Client: An arginine sits on a strand of my target, with acidic residues nearby and a helix alongside. The protein is a type II toxin-antitoxin system HicB family antitoxin from Acidobacteriota.

The target sequence is: MKSEAVSLPVIAGVPLDCSFWLEDDGWSGVCERLSVIVRGGSFEDAKKNMEAALQDHIERVLCEHLGRSSQRIA

My starting nanobody is: QVQLVETGGGLVQAGGSLRLSCAASGRTFSDYDMAWFRQAPGTEREFVALISTSGRTLYADSVKGRFVISRDNDKNMAYLQMNSLKSEDTAIYYCGAVDSSRKVVTRYPSDYDYWGQGTQVTVSS

The predicted pose of the binder on its target:
């Protein structure tokens, strides 16, 4: 036996600058480089929403590069 | 439910300007994040600009410094001022809307719930 197909998980880190601020209706955050706006009831909620949105964006970009449908959120 | 209608498209010489309008009808316009997208034949709908309910704006790199998005909540209108137009700006322009209760708003068309029928912009060189 000469070959074996395996699936290799790969993890990479990408630092992205985000800004967060308090508005009348709660916290808002932006990542301008990736055109993402988030909202949350607290800073921690807005930050978690931003992290999830950025992860989703990176996954969509990778799927498009690999030729797959971008249907990850559900 | 929100209904959106774009106006202001047309034929313009390169270097010229146009102002697009998006009239919204239905429930509370001030609760909606608004965006403009464009689509040229044979391409996917491309993000152009976004304005949040609080007036924060984001632009695609290709239009930054040339286009200005704005809104008038009293008139239920969003606008796209397009300056220094180039032939690559030729496309059908669509306005899109999404309720700000959505925790995340992005450059992806699938994040927008309501769309107008579009207005043609043609830039002659």
């Amino acid at each position: 036996m000469k070959s074996e197909a395996v699936s290799l998980p790969v993890i990479a880190g990408v630092p992205l600058d985000c800004s967060f601020w308090l508005e009348d209706d709660g916290w808002s955050g932006v990542c301008e480089r990736l055109s993402v706006i988030v909202r949350g009831g607290s800073f921690e909620d807005a930050k978690k929403n931003m992290e999830a949105a950025l992860q989703d964006h990176i996954e969509r970009v990778l799927c498009e590069h690999l030729g797959r449908s971008s249907q990850r959120i559900a | 439910q929100v209904q959106l209608v774009e106006t202001g498209g047309g034929l313009v010489q390169a270097g010229g300007s146009l102002r697009l309008s998006c009239a919204a009808s239905g429930r509370t316009f001030s609760d909606y994040d608004m965006a403009w997208f464009r689509q040229a034949p044979g391409t996917e709908r491309e993000f152009v600009a976004l304005i949040s309910t609080s007036g924060r704006t984001l632009y695609a790199d290709s239009v930054k410094g040339r286009f200005v998005i704005s809104r008038d909540n009293d008139k239920n209108m969003a606008y796209l001022q397009m300056n220094s137009l180039k032939s690559e700006d030729t496309a059908i322009y669509y306005c899109g809307a999404v309720d700000s209760s959505r925790k995340v708003v992005t450059r992806y068309p699938s994040d927008y719930d309501y769309w107008g029928q579009g207005t043609q912009v043609t830039v002659s060189s």

How do they meet?

Consultant: The structures and binding changes here are all computed predictions, not measurements. Numbering runs sequentially along each chain, without an antibody scheme.

Your arginine, target Arg39, forms a salt bridge with Asp33 in the binder's first recognition loop, CDR1. In CDR3, Lys103 and Val105 pair backbone to backbone with target Arg39 and Ile37, while Tyr108 reaches the target helix at His57 and Arg60. CDR2 lies across the target's strands.

Client: Would you expect valine 104 to threonine to help this binder engage the target?

Consultant: No, predicted engagement seems unaffected, so valine stays. This CDR3 residue touches target Val38 and Ala53, spanning strand and helix. Threonine, similarly shaped but more polar, keeps only Val38, apparently at little cost.

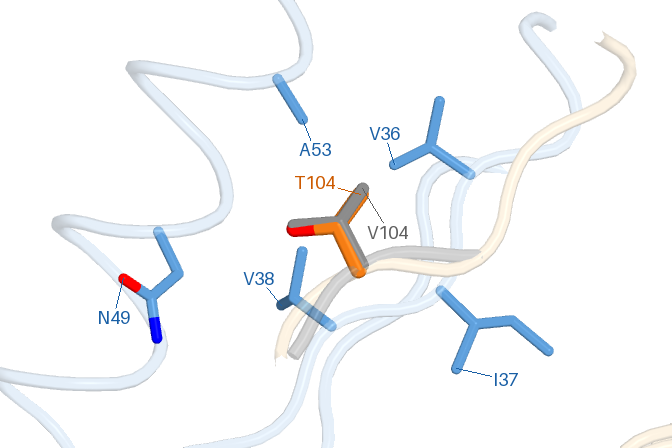
Valine 104 to threonine near target Val38 and Ala53, with the old side chain gray, the new one orange and target residues blue. Throughout, dashed lines are the polar contacts of just the one model drawn; the description keeps to bonds found in a majority of the models.

Client: Should leucine 58 to tyrosine be avoided?

Consultant: Yes, predicted binding drops, and leucine stays. From CDR2, it nestles against target Val30, Glu32, Ser35 and Ile37. Tyrosine keeps only Val30 and Ile37, and binder Arg56 loses its Val30 contact and Glu32 salt bridge. The larger ring probably disturbs its neighbor.

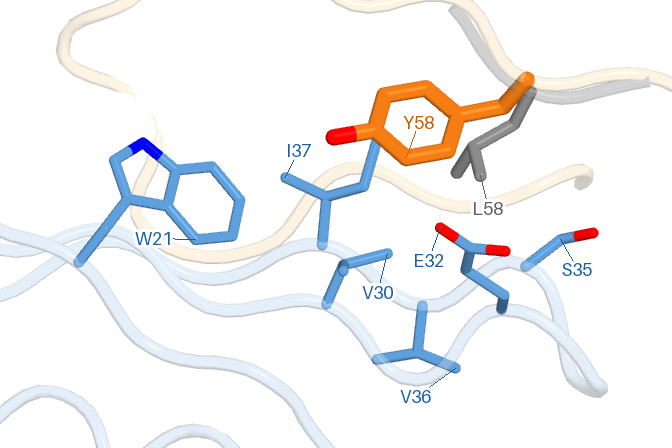
Leucine 58 to tyrosine near target Val30, Glu32 and Ile37.

Client: Is a candidate with leucine 58 to glutamine, serine 100 to leucine and threonine 106 to proline a weaker or stronger partner?

Consultant: Weaker, the model suggests, so it is set aside. Beforehand, Leu58 covers its largely nonpolar patch, while in CDR3 Ser100 grazes target Arg39 and Thr106 rests on Val36. The candidate has no reliable predicted placement, so I cannot trace the loss to any one substitution.

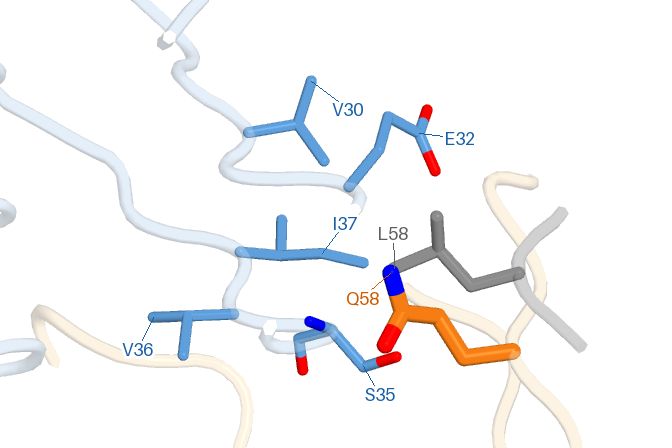
Leucine 58 to glutamine near target Val30, Ser35 and Ile37.

Client: Should lysine 103 to tyrosine with valine 105 to proline be considered a gain-of-binding variant?

Consultant: No, it loses a great deal of predicted binding and is dropped. Both original residues hydrogen-bond to the target strand's backbone. Proline lacks an amide hydrogen and could break that pairing, but the new arrangement is too uncertain to confirm this or clear the tyrosine.

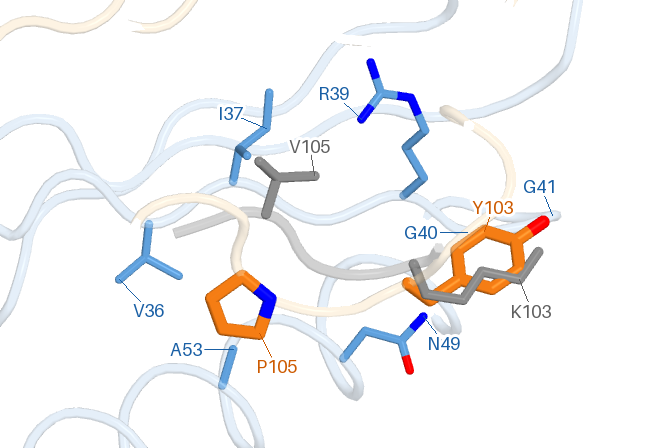
Lysine 103 to tyrosine and valine 105 to proline beside target Ile37 and Arg39.

Client: Would you expect arginine 107 to threonine to help?

Consultant: No, modelled engagement is about the same, and arginine remains. Either residue at this CDR3 position leans on target Ser35, so that contact seems not to need a long, charged side chain.

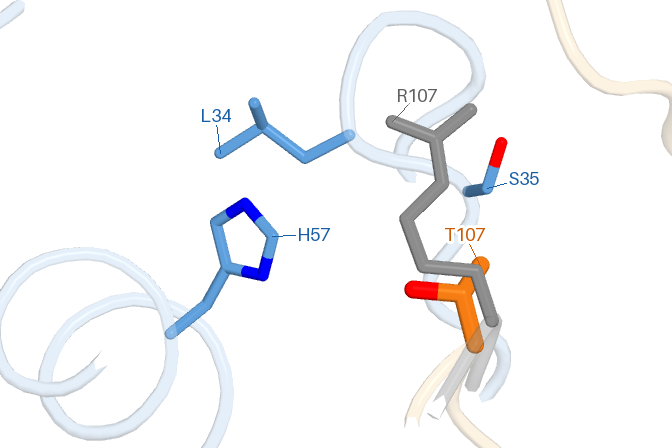
Arginine 107 to threonine near target Leu34, Ser35 and His57.

Client: Should threonine 53 to tyrosine with serine 54 to lysine be avoided?

Consultant: No, the pair boosts predicted binding and gives the best design so far. In CDR2, Thr53 only brushes target Arg39, whereas tyrosine lies against it and hydrogen-bonds to Asp25. Ser54 hydrogen-bonds to target Glu23, whereas lysine touches Glu23 and forms a salt bridge with Asp24. Binder Ser100 and Arg102 also gain backbone hydrogen bonds to Arg39. Both substitutions plausibly suit this acidic loop, though their shares are unknown.

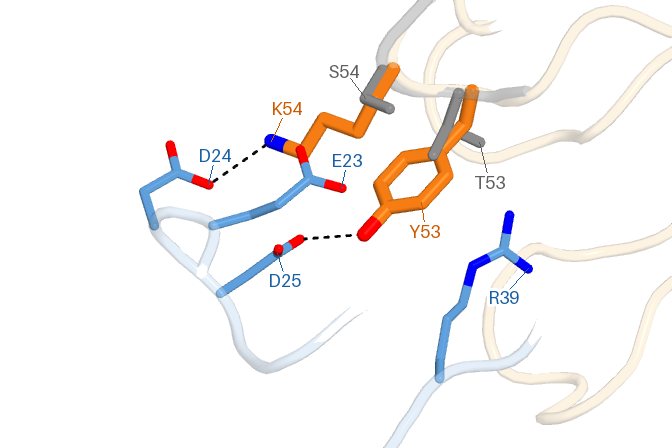
Threonine 53 to tyrosine and serine 54 to lysine near target Glu23, Asp24, Asp25 and Arg39.

Client: Building on that, is the tyrosine 108 to tryptophan variant a weaker or stronger partner?

Consultant: Stronger, by prediction, so it carries forward. Tryptophan preserves tyrosine's hydrogen bond to target His57 and its packing against His57 and Arg60, then reaches Val61 too. The broader ring probably covers the helix better. Binder Arg56 and Val105 also gain contact with target Ile37, although binder Glu44 comes near the similarly charged target Glu64.

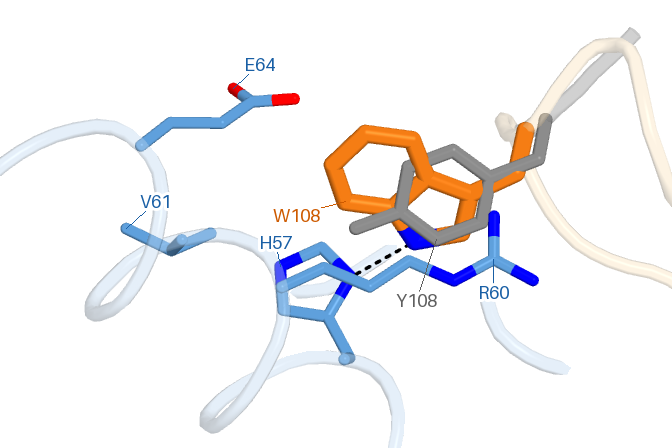
Tyrosine 108 to tryptophan near target His57, Arg60, Val61 and Glu64.

Client: Should lysine 103 to phenylalanine be considered a gain in binding?

Consultant: No, the computed effect is neutral, and lysine stays. Phenylalanine keeps the backbone bond to target Arg39 and adds packing against it, without evident benefit.

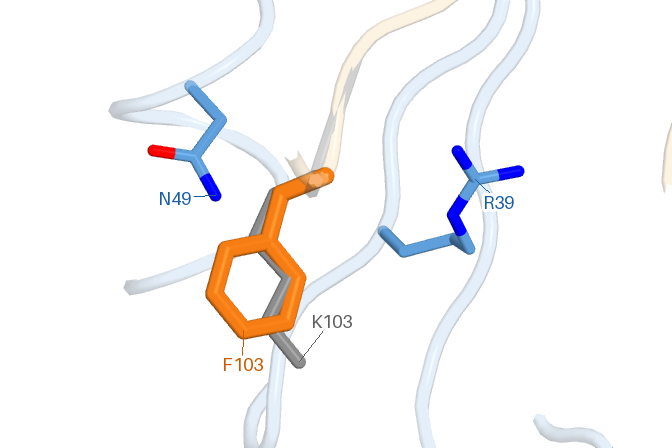
Lysine 103 to phenylalanine near target Arg39 and Asn49.

Client: Would you expect lysine 54 to aspartate, lysine 103 to tyrosine and tryptophan 108 to tyrosine to help together?

Consultant: No, they are expected to hinder engagement severely, and none is kept. In the best design so far, Lys54 pairs with target Asp24 and Asp25, Lys103 bonds to Arg39, and Trp108 reaches Val61. Aspartate might repel the acidic loop, and the smaller ring at 108 might cover less helix, but no dependable structure shows either.

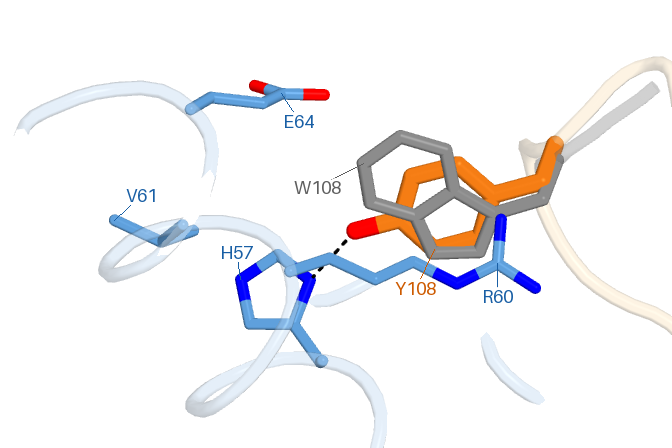
Tryptophan 108 to tyrosine near target His57, Arg60 and Val61.

Client: Should leucine 58 to arginine with arginine 107 to phenylalanine be avoided?

Consultant: Yes, predicted binding drops sharply, so both are discarded. Arg58 trades leucine's packing for a salt bridge with target Glu32. Phe107 adds contact with target Leu34 but loses the hydrogen bond arginine now makes to Ser35. Binder Arg56 and Val105 also stop packing against target Ile37. Uncovering that nonpolar patch may be the cost, though neither substitution is isolated.

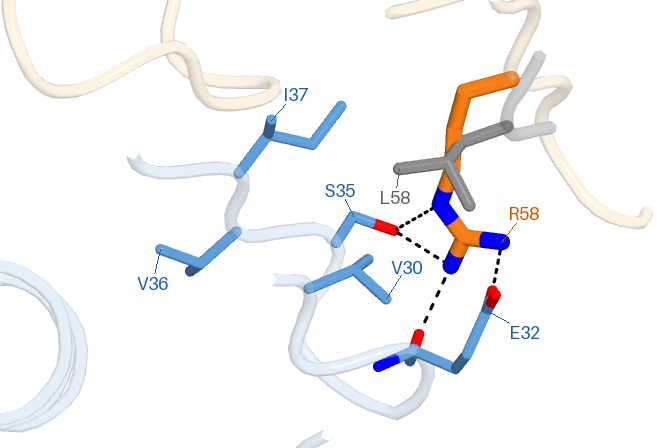
Leucine 58 to arginine near target Val30, Glu32 and Ile37.

Client: Is the serine 110 to threonine variant a weaker or stronger partner?

Consultant: Apparently neither in the model, so serine remains. Both offer a hydroxyl from CDR3 and hydrogen-bond to target Arg60. The extra methyl adds no contact.

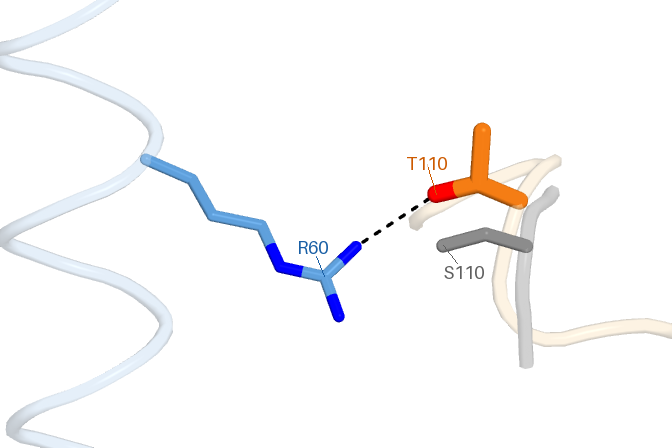
Serine 110 to threonine beside target Arg60.

Client: Should lysine 54 to tyrosine be considered a gain-of-binding variant?

Consultant: No, the predicted loss is large, and lysine stays. Tyrosine touches target Glu23 and hydrogen-bonds to Asp25, but forfeits the salt bridges to Asp24 and Asp25. Binder Ser100 also loses its bond to target Arg39, and Arg56 and Val105 their packing against target Ile37. Hydrogen bonds seem a poor replacement for positive charge at this loop.

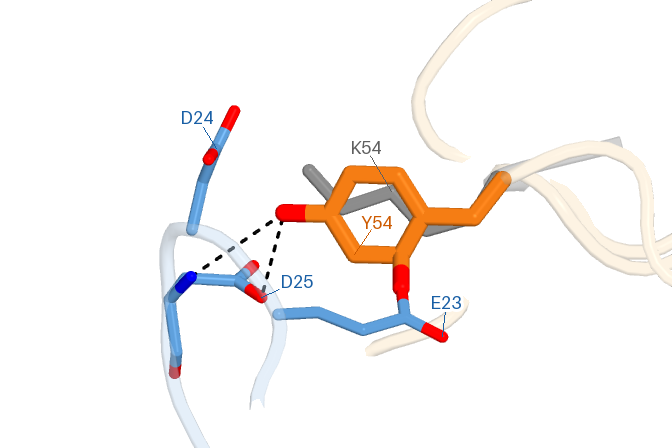
Lysine 54 to tyrosine near target Glu23, Asp24 and Asp25.

Client: Would you expect threonine 106 to histidine with arginine 107 to phenylalanine to help?

Consultant: No, modelled engagement is much poorer, and neither is adopted. Histidine keeps threonine's contact with target Val36 and adds Ala53 and Asp56. Phenylalanine still touches target Ser35 and His57 but loses the Ser35 hydrogen bond. Binder Trp108 loses its bond to His57, and packing around target Ile37 thins. The added bulk may unsettle the loop.

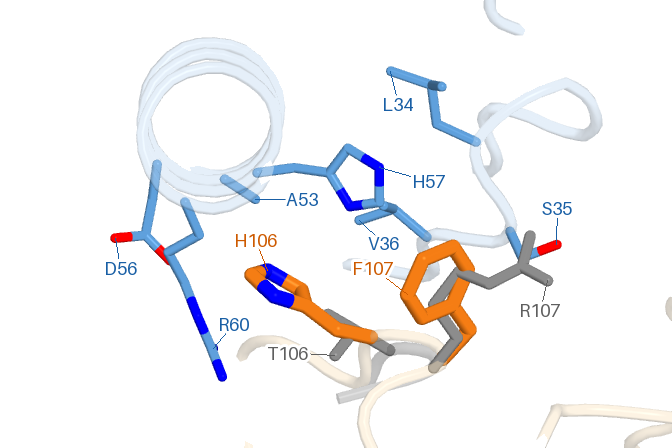
Threonine 106 to histidine and arginine 107 to phenylalanine near target Ser35, Val36, Asp56 and His57.

Client: Should lysine 103 to phenylalanine with tryptophan 108 to tyrosine be avoided?

Consultant: Yes, computed binding drops, so the pair is left out. Phe103 again adds packing against target Arg39, but Tyr108 falls short of target Val61, and binder Val105 loses its packing against Ile37. Since Phe103 alone is neutral, removing tryptophan is the likely cause.

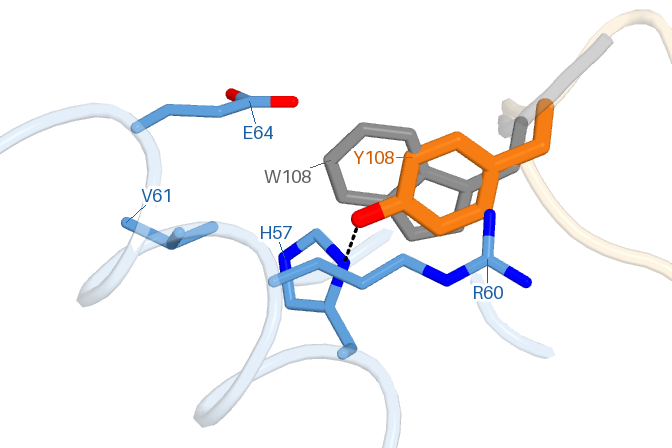
Tryptophan 108 to tyrosine beside target His57, Arg60, Val61 and Glu64.

Client: Is a candidate with arginine 102 to tyrosine and valine 105 to alanine a weaker or stronger partner?

Consultant: Weaker, the prediction suggests, and it goes no further. Arg102 in CDR3 only skims target Arg39, and tyrosine finds no lasting contact. Alanine keeps the backbone bond to target Ile37 but loses valine's packing there. That may explain the decline, although position 102 could contribute.

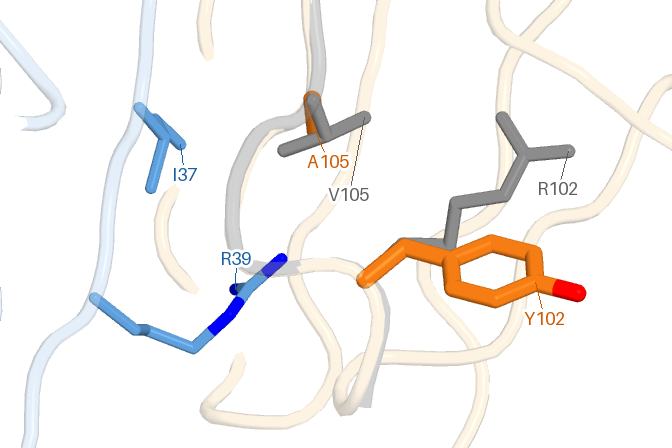
Arginine 102 to tyrosine and valine 105 to alanine near target Ile37 and Arg39.

Client: Should arginine 56 to asparagine with threonine 106 to aspartate be considered a gain-of-binding variant?

Consultant: Yes, it gains predicted binding and becomes the best design so far. In CDR2, asparagine exchanges arginine's packing against target Trp21 and Ile37 for a hydrogen bond to Glu23. Position 106 gives up target Val36, which binder Leu58 picks up. Yet binder Asp106 and Asp111 now sit near target Asp56, where repulsion would be expected, so the contacts do not readily explain the gain.

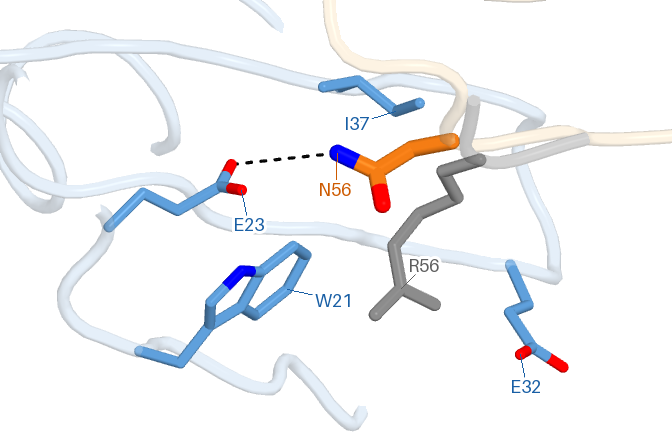
Arginine 56 to asparagine near target Trp21, Glu23 and Ile37.

Client: Would you expect lysine 103 to tryptophan to help?

Consultant: No, predicted engagement seems unaffected, so lysine remains. Both bond to the backbone of target Arg39 and touch Asn49. Tryptophan also reaches target Val38, Ala52 and Ala53, but binder Val104 loses Ala53, perhaps cancelling any benefit.

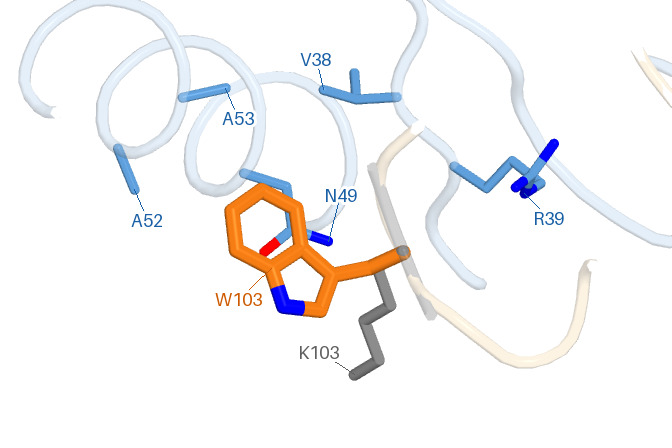
Lysine 103 to tryptophan near target Val38, Arg39, Asn49, Ala52 and Ala53.

Client: Should I avoid combining lysine 54 to valine, tyrosine 59 to valine and aspartate 111 to threonine?

Consultant: Yes, modelled binding drops, and none carries forward. Val54 loses the salt bridges to target Asp24 and Asp25 and scarcely reaches Glu23. Position 59 in CDR2 loses a faint contact with target Ser35. In CDR3, Thr111 escapes target Asp56 but sacrifices a salt bridge with Arg60. The lost charge pairs probably outweigh new packing elsewhere against target Val36 and Ile37.

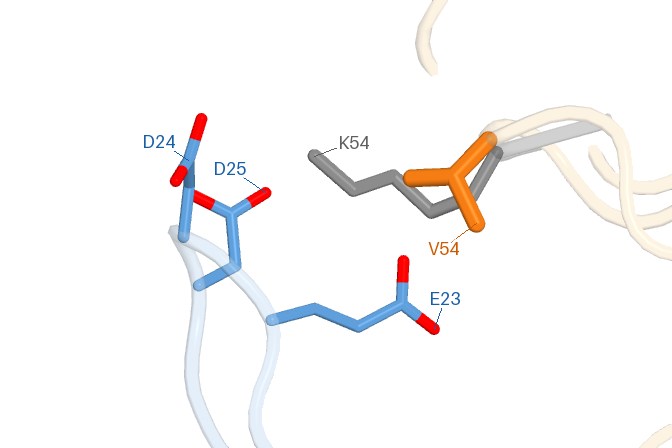
Lysine 54 to valine near target Glu23, Asp24 and Asp25.

Client: Is a candidate with aspartate 31 to glutamate, aspartate 99 to serine and serine 100 to proline a weaker or stronger partner?

Consultant: Stronger, it appears from the model, and all three are kept. In CDR1, Asp31 has no stable contact, whereas Glu31 makes a backbone hydrogen bond with target Arg39. Position 99 in CDR3 holds no steady contact either way, and binder positions 100 and 102 lose their backbone bonds to Arg39. Binder Leu50 and Ser52 settle against target Ile37, and Tyr53 against target Asp25. Proline may stiffen CDR3 usefully, but no single substitution can take the credit.

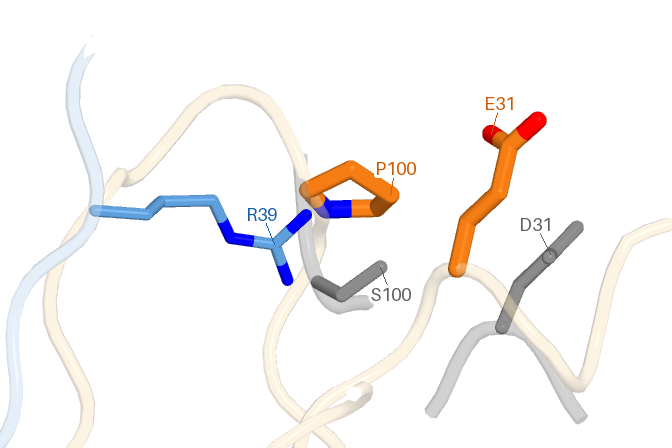
Aspartate 31 to glutamate and serine 100 to proline around target Arg39.

Client: Which design is best overall?

Consultant: That last candidate, which is predicted to bind far better than the start, with a confidently modelled interface. It carries Glu31, Tyr53, Lys54, Asn56, Ser99, Pro100, Asp106 and Trp108.

Its sequence is: QVQLVETGGGLVQAGGSLRLSCAASGRTFSEYDMAWFRQAPGTEREFVALISYKGNTLYADSVKGRFVISRDNDKNMAYLQMNSLKSEDTAIYYCGAVSPSRKVVDRWPSDYDYWGQGTQVTVSS

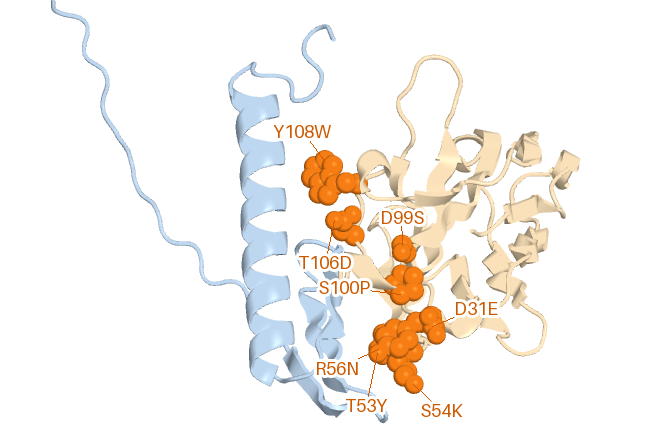
The whole final complex, with the target pale blue, the binder pale orange and side chains that differ from the start as orange spheres.

Client: What does this target want from a binder?

Consultant: The predictions favor a CDR3 whose backbone at 103 and 105 pairs with target Arg39 and Ile37, with Asp33 and Tyr53 also meeting that arginine. They favor a positive charge at 54 for the acidic loop, aliphatic side chains at 58 and 105 around target Ile37, and tryptophan at 108 against the helix. A hydroxyl at 110 and an acid at 111 engage target Arg60.

Asn56 with Asp106, and Glu31 with Ser99 and Pro100, are supported only as groups. Binder positions 103, 104, 107 and 110 tolerate the single substitutions discussed, without predicted gain.

The predictions argue against removing the charge at 54, replacing Leu58 with bulkier or polar residues, or shrinking Trp108. Proline at 105 or 106 and phenylalanine at 107 also deserve caution, though they appear only in combinations. Extra contacts alone do not assure better predicted binding, especially when neighboring residues lose theirs.